The starting design is a 126-residue nanobody that lays its CDR3 loop alongside a strand of its target, a BppU N-terminal domain-containing protein.

Target sequence: MANYEDIVIKQGTDVAIELELINADGSKKDLTNHSVSAMMKRRYQDSANDPMTQAFNSVVVTPPTDGIVTLSLTNTQTDALTTRGRYLYDVELSYTDSAGNSIISRVVEGQIEVSPSVTK

Starting nanobody: QVQLQESGGGLVMTGGSLRLSCAVSGRTDKIKYFAWFRQAPGKEREFVSGMRVSTGYTYSADSVKDRFTISRDKTKNTVYLQMNSLKPEDTAVYYCAASPSSRISVFTNDDVYDYWGQGTQVTVSS

Here is the predicted structure of the unmutated complex.
């Protein structure tokens, strides 16, 4: 089950977010052979091409056994978020299991409040 | 309780280099992030560079990423900011900060940092 977390980011600035992923038993989630994908959208149905939709640069921090992911957006990406209010986001992991199946799990979801820039 | 004290600021010519130091004392076992921020007169405080303690992962603002490097010496309990190719735009008070933040942290936001130094002035002249 995905963790629900709301965050605030500032329009027009470089943004980096750390996620520390923990299993239900309190142990660190092992991200070996996982890839990470994360996006934010104004509305669930919006396309990847919508101006208010941004894909995060997602990195599994070494060592992957620590369960740490960094998500980032450039200041150009955050400056493009001109619609005020809250955006939806989620973070998905993917890996291939021993049977060759692609496994995708949503590990974090929530809303992002974009704080507008007062300095131009 | 963690205490932070910056040093190494000063006057430098455009194109020059400086290394800032941040002496760290107190209970550091729960600190997850160290970062440098800066504030120029009349501007908001902005993120410069940060480091995840456990992994050594670093992230720097786009404007400085090819010129500034954060590092840490555990034996001296000191965090550094190596600043190269300095520009007049880099003139600011530089602050060292530390955070015990947990599972989700926007570590480029200053509000996630609980501990701050008093700052050290860097002035870059042309």
């Amino acid at each position: 089950m995905a963790n629900y977390e709301d965050i605030v980011i500032k329009q027009g600035t470089d943004v980096a977010i750390e996620l520390e992923l923990i299993n239900a038993d309190g142990s660190k989630k092992d991200l070996t052979n996982h890839s990470v994908s994360a996006m934010m959208k104004r509305r669930y149905q919006d396309s990847a091409n919508d101006p208010m939709t941004q894909a995060f640069n997602s990195v599994v921090v070494t060592p992957p056994t620590d369960g740490i992911v960094t998500l980032s957006l450039t200041n150009t990406q955050t400056d493009a978020l001109t619609t005020r209010g809250r955006y939806l986001y989620d973070v998905e992991l993917s890996y291939t299991d021993s049977a060759g199946n692609s496994i995708i799990s949503r590990v974090v979801e929530g809303q992002i409040e974009v704080s507008p820039s007062v300095t131009k | 309780q963690v205490q932070l004290q910056e040093s190494g600021g000063g006057l430098v010519m455009t194109g020059g280099s400086l290394r800032l130091s941040c002496a760290v004392s107190g209970r550091t076992d729960k600190i997850k992030y160290f970062a440098w921020f800066r504030q120029a007169p009349g501007k908001e405080r902005e993120f410069v560079s940060g480091m995840r303690v456990s992994t050594g992962y670093t992230y720097s603002a786009d404007s400085v990423k090819d010129r500034f490097t954060i590092s840490r010496d555990k034996t001296k309990n000191t965090v550094y900011l190596q600043m190269n190719s300095l520009k007049p735009e880099d003139t600011a008070v530089y602050y060292c900060a530390a955070s015990p933040s947990s599972r989700i942290s926007v570590f480029t936001n200053d509000d996630v940092y609980d501990y701050w130094g008093q700052g050290t002035q860097v002035t870059v002249s042309s």

All structures and binding effects described here come from computation rather than measurement. Numbering is sequential along each chain, with no antibody scheme applied.

The binder's R103, S105 and F107 form backbone hydrogen bonds with the target's E20, E18 and A16, much like neighbouring strands in a sheet. Between them, I104 and V106 reach toward the target's I7, I17 and L19. From CDR1 and CDR2, K32, Y33 and R52 meet the acidic target residues E18 and E20. This design is the first baseline.

Following Y57G+Y59H+R103Y, the binder is predicted to bind far less tightly. Its Y57 lay against target V61 and T70, Y59 against A16 and S72, and R103 against I22. The variant has no reliable placement on the target. Stripping one CDR2 ring and shrinking another may remove needed surface, but no single mutation can be blamed.

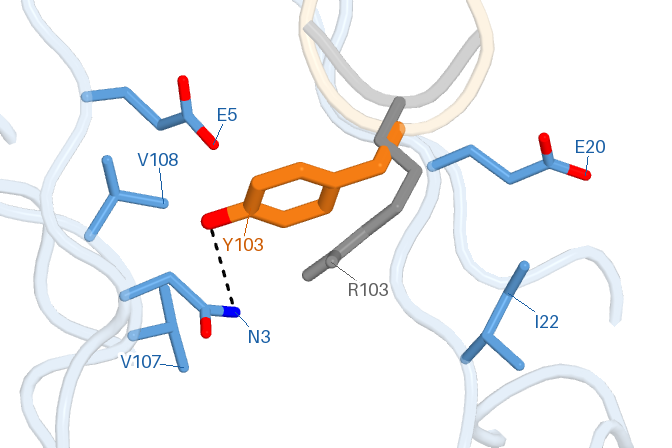
R103Y near target E5, E20 and I22, with the old side chain gray, the new one orange and target residues blue. Each close-up shows one of several predicted models, with close polar atoms joined by dashes; some don't hold up in repeat predictions, and the text doesn't count them.

It seems from the prediction that the R52W variant binds much less strongly than the baseline. R52 forms salt bridges with both target E18 and E20 and touches I68. Tryptophan is bulky and uncharged, so it probably suits this acidic patch poorly, and the complex becomes uncertain.

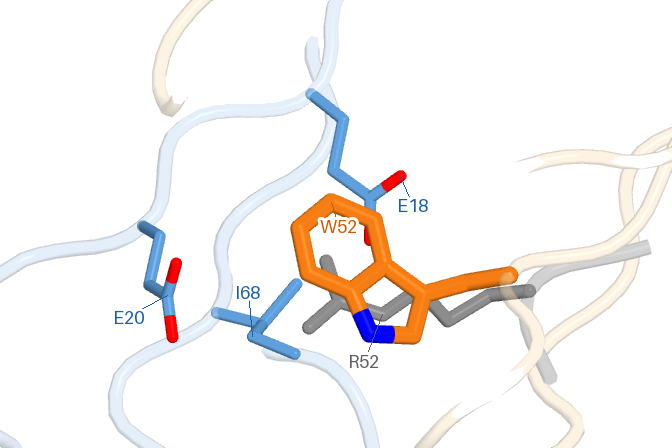
R52W beside target E18, E20 and I68.

For the Y33N+R103G+F107Y variant, the predicted affinity declines. N33 still hydrogen bonds to target E18 but lacks the ring that rested on it. G103 keeps the backbone bond to E20 and adds another, while losing I22. Y107 retains phenylalanine's contacts with A16, I17, E18 and T70. Lost packing could explain the decline, though the three effects cannot be separated.

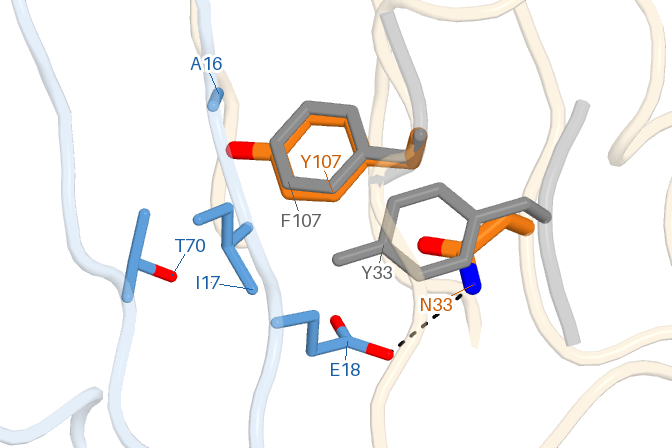
F107Y and Y33N with target A16, I17, E18 and T70.

Compared with the baseline, the binder carrying Y59H+I104V+S105Y shows a large loss of computed affinity. Valine shortens the side chain that reached target E5, L19 and V108, tyrosine adds bulk where the backbone pairs with E18, and histidine offers A16 and S72 a smaller ring. Any of these might matter, and there is no dependable pose to inspect.

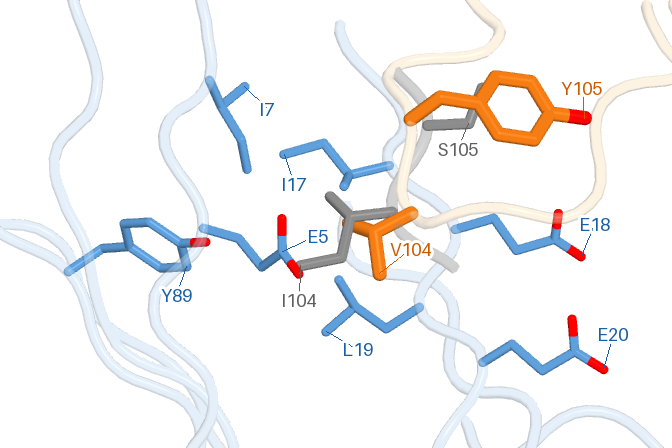
I104V and S105Y near target I7, I17, E18 and L19.

If V106R is made, binding is expected to be much poorer. The binder's V106 nestles against target I7 and I17, and with arginine no convincing arrangement emerges. A long, charged side chain is probably hard to accommodate against two isoleucines.

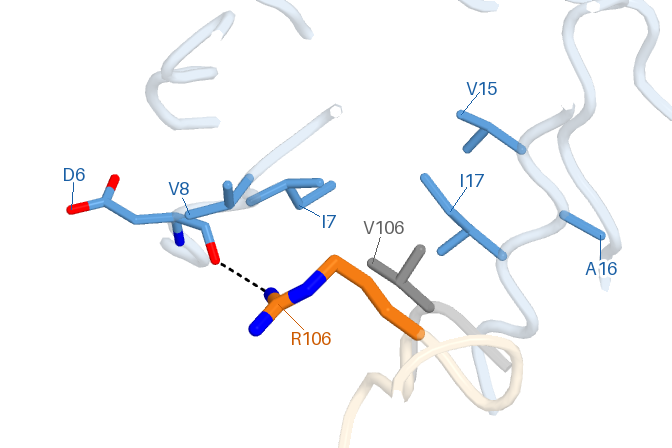
V106R near target I7, V8, V15 and I17.

With R52G+Y57T+S105T, the modelled binder holds on far less tightly. G52 gives up both salt bridges, and T57 only grazes target V61, while T105 keeps the backbone bond to E18. Elsewhere, the binder's F107 loses target T70, and its D62 sits near the like-charged target D14. The depleted CDR2 is the likeliest cause, so this says little about threonine at 105.

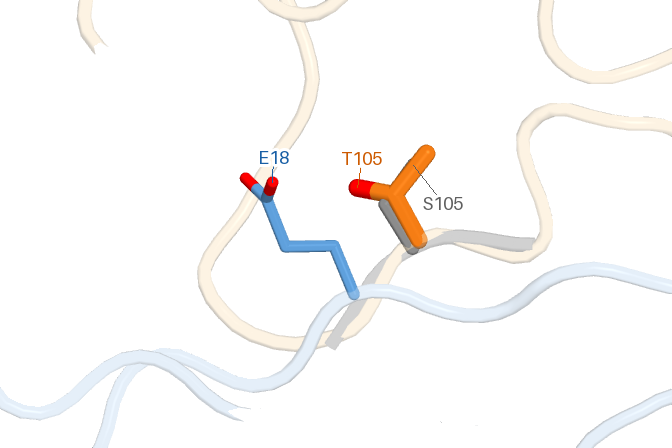
S105T beside target E18.

The I104W variant appears, in the prediction, to bind less strongly than the baseline. Tryptophan keeps isoleucine's contacts with target E5, L19 and V108 and adds I7 and Y89. Touching more residues need not mean fitting better, and the rigid double ring may be too large here.

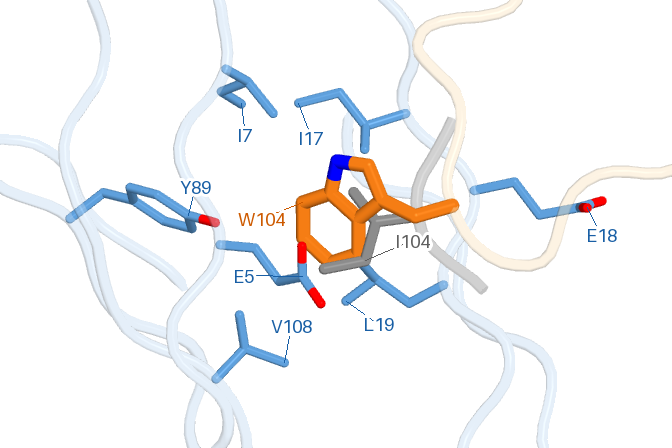
I104W among target E5, I7, L19, Y89 and V108.

For T108E, the computed affinity falls sharply. The binder's T108 lies against target V15 and A16 and hydrogen bonds to the A16 backbone. The variant's position on the target is unresolved, but glutamate would remove the hydroxyl and could bring a negative charge near target D14.

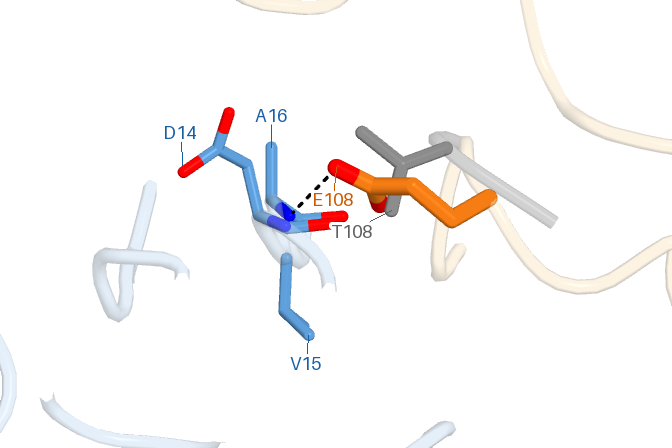
T108E near target D14, V15 and A16.

Relative to the baseline, the binder carrying K32Y shows a predicted loss of affinity. Lysine's salt bridge with target E20 disappears, and tyrosine finds no lasting partner. The binder's I104 also loses target V108, and V106 loses I7, suggesting that the charge pair helps seat CDR3.

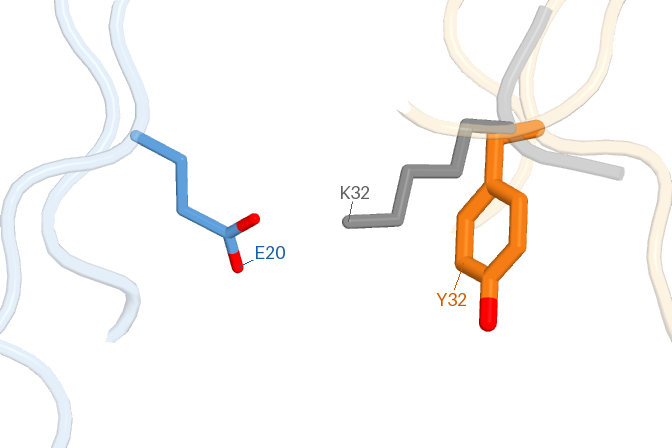
K32Y beside target E20.

If Y33H is made, the model expects better binding, and this variant becomes the baseline. Like tyrosine, histidine both rests on target E18 and hydrogen bonds to it. The contacts alone don't explain the gain, though a smaller polar ring may fit the glutamate more comfortably.

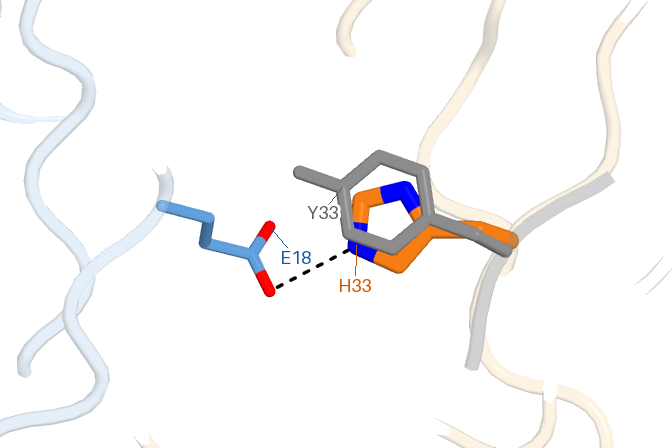
Y33H beside target E18.

Following S105N, the binder is predicted to bind about as tightly as the baseline, which keeps its serine. The backbone bond to target E18 persists. Nearby, the binder's R103 trades its contact with target I22 for a salt bridge with E5, and the two changes may cancel.

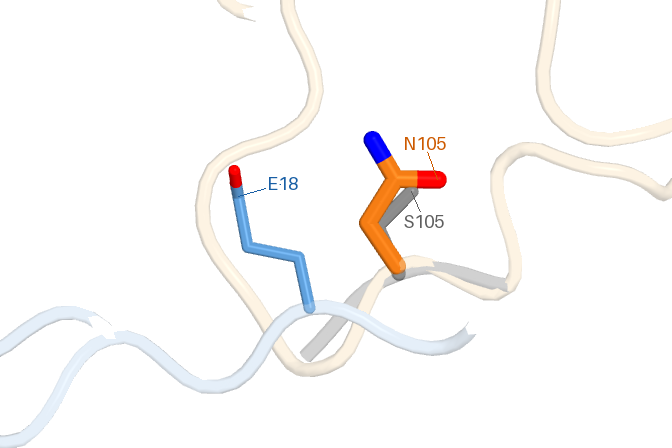
S105N beside target E18.

The S105R variant seems to bind much less strongly than the baseline in the model. The backbone bond to target E18 survives, and arginine gains no salt bridge. The contacts don't account for the drop, but a long, charged side chain may be crowded here.

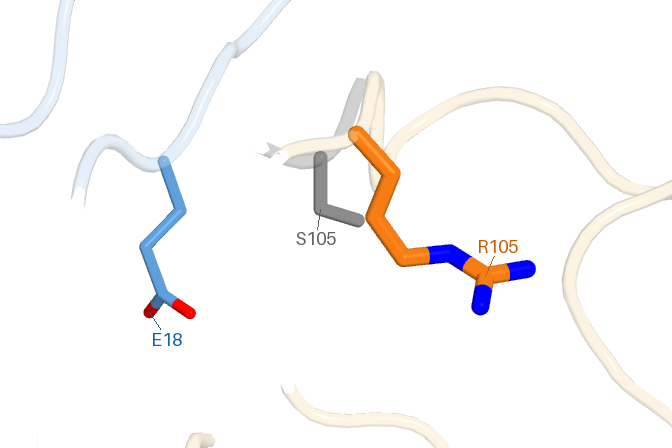
S105R beside target E18.

For the R52F+S105H+D110Y variant, the predicted affinity declines steeply. Phenylalanine cannot replace R52's salt bridges to target E18 and E20, histidine enlarges position 105, and tyrosine replaces an aspartate that only brushed target K10. No trustworthy complex results. The outcome echoes the other replacements of R52, although all three mutations could contribute.

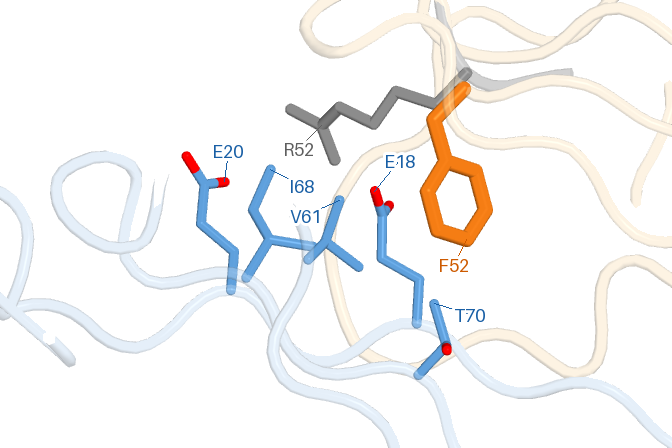
R52F near target E18, E20 and I68.

Compared with the baseline, the binder carrying S105V shows a gain in computed affinity, and the mutation is carried forward alongside Y33H. Its contact is still the backbone bond to target E18. Valine is compact and favors extended backbones, so it may steady the strand pairing without adding a contact.

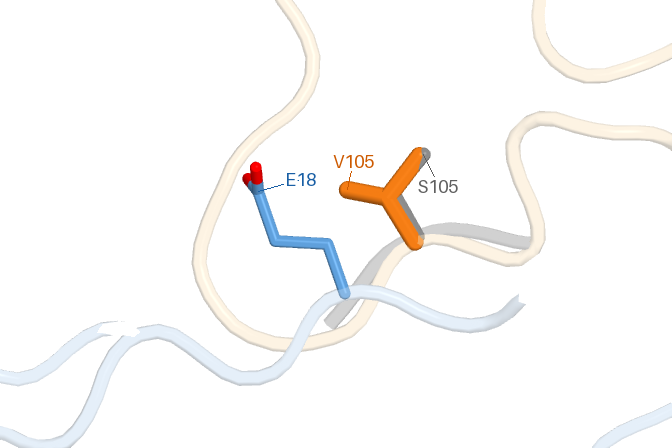
S105V beside target E18.

If F34Y+R103G+I104L is made, binding is predicted to be better, and all three mutations join the baseline. Neither residue at binder position 34 keeps up contact with the target. G103 gives up target I22 but holds the backbone bond to E20. L104 retains E5 and L19 and exchanges target V108 for I7 and I17. That hydrophobic fit is a plausible source of the gain, but no variant isolates it, and R103G also appeared in an earlier combination that lost ground.

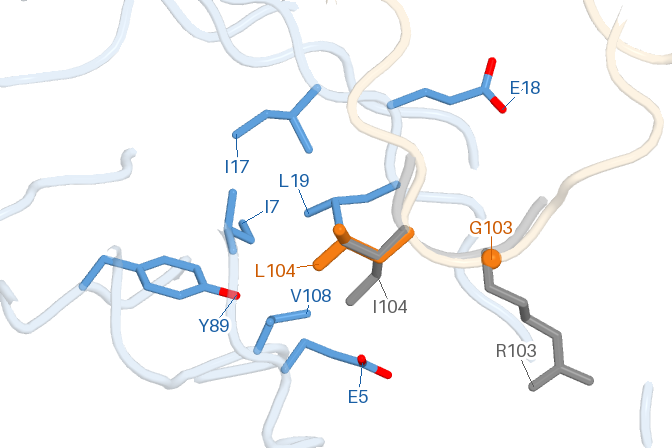
I104L and R103G with target E5, I7, I17, L19 and V108.

Following H33R, the binder is expected to bind about as tightly as the baseline, so histidine stays. A salt bridge to target E18 replaces the ring contact and hydrogen bond. Since the binder's R52 already pairs with E18, another positive charge may add little.

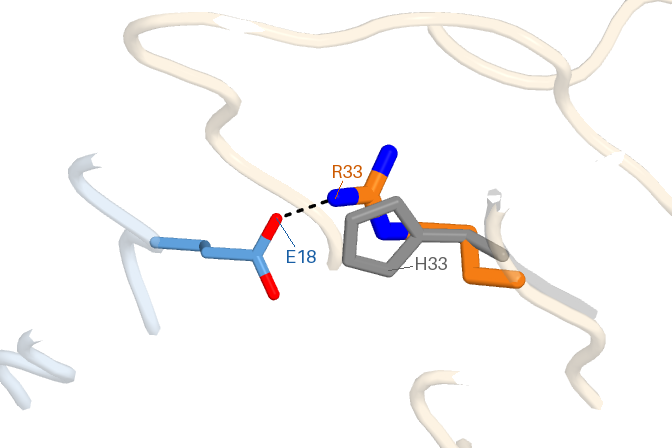
H33R beside target E18.

The best design overall is Y33H+F34Y+R103G+I104L+S105V. It is predicted to bind far better than the starting nanobody, and its modelled interface is well defined.

Final nanobody: QVQLQESGGGLVMTGGSLRLSCAVSGRTDKIKHYAWFRQAPGKEREFVSGMRVSTGYTYSADSVKDRFTISRDKTKNTVYLQMNSLKPEDTAVYYCAASPSSGLVVFTNDDVYDYWGQGTQVTVSS

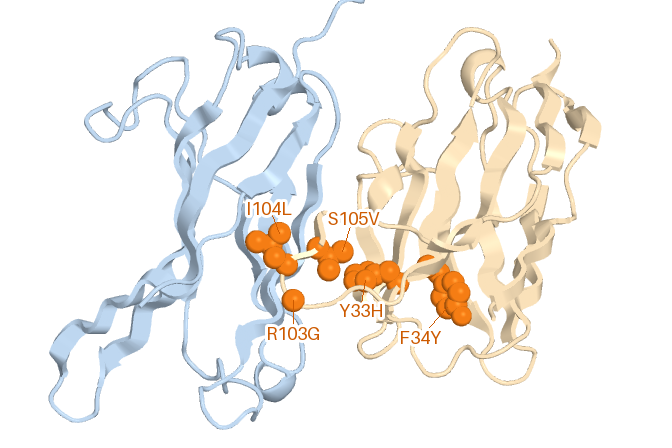
The whole final complex, with the target pale blue, the binder pale orange and side chains that differ from the start shown as orange spheres.

The predictions favor a binder whose CDR3 backbone pairs with target A16, E18 and E20 through positions 107, 105 and 103. Along that stretch, they favor compact valine at 105 and medium-sized aliphatic side chains at 104 and 106, facing the target's I7, I17 and L19. Position 103 can do without a side chain, at least alongside L104 and Y34. The binder's F107 and T108 cover the target around A16, while Y57 and Y59 extend the interface toward V61, T70 and S72, although these tyrosines and F107 were only changed in combinations.

The acidic pair E18 and E20 calls for the binder's R52, with histidine or arginine at 33, and keeping lysine at 32 is favored over tyrosine. The changes to avoid, by these predictions, are removing the positive charges at 32 or 52, placing arginine at 105 or 106, enlarging 104 to tryptophan, and putting glutamate at 108.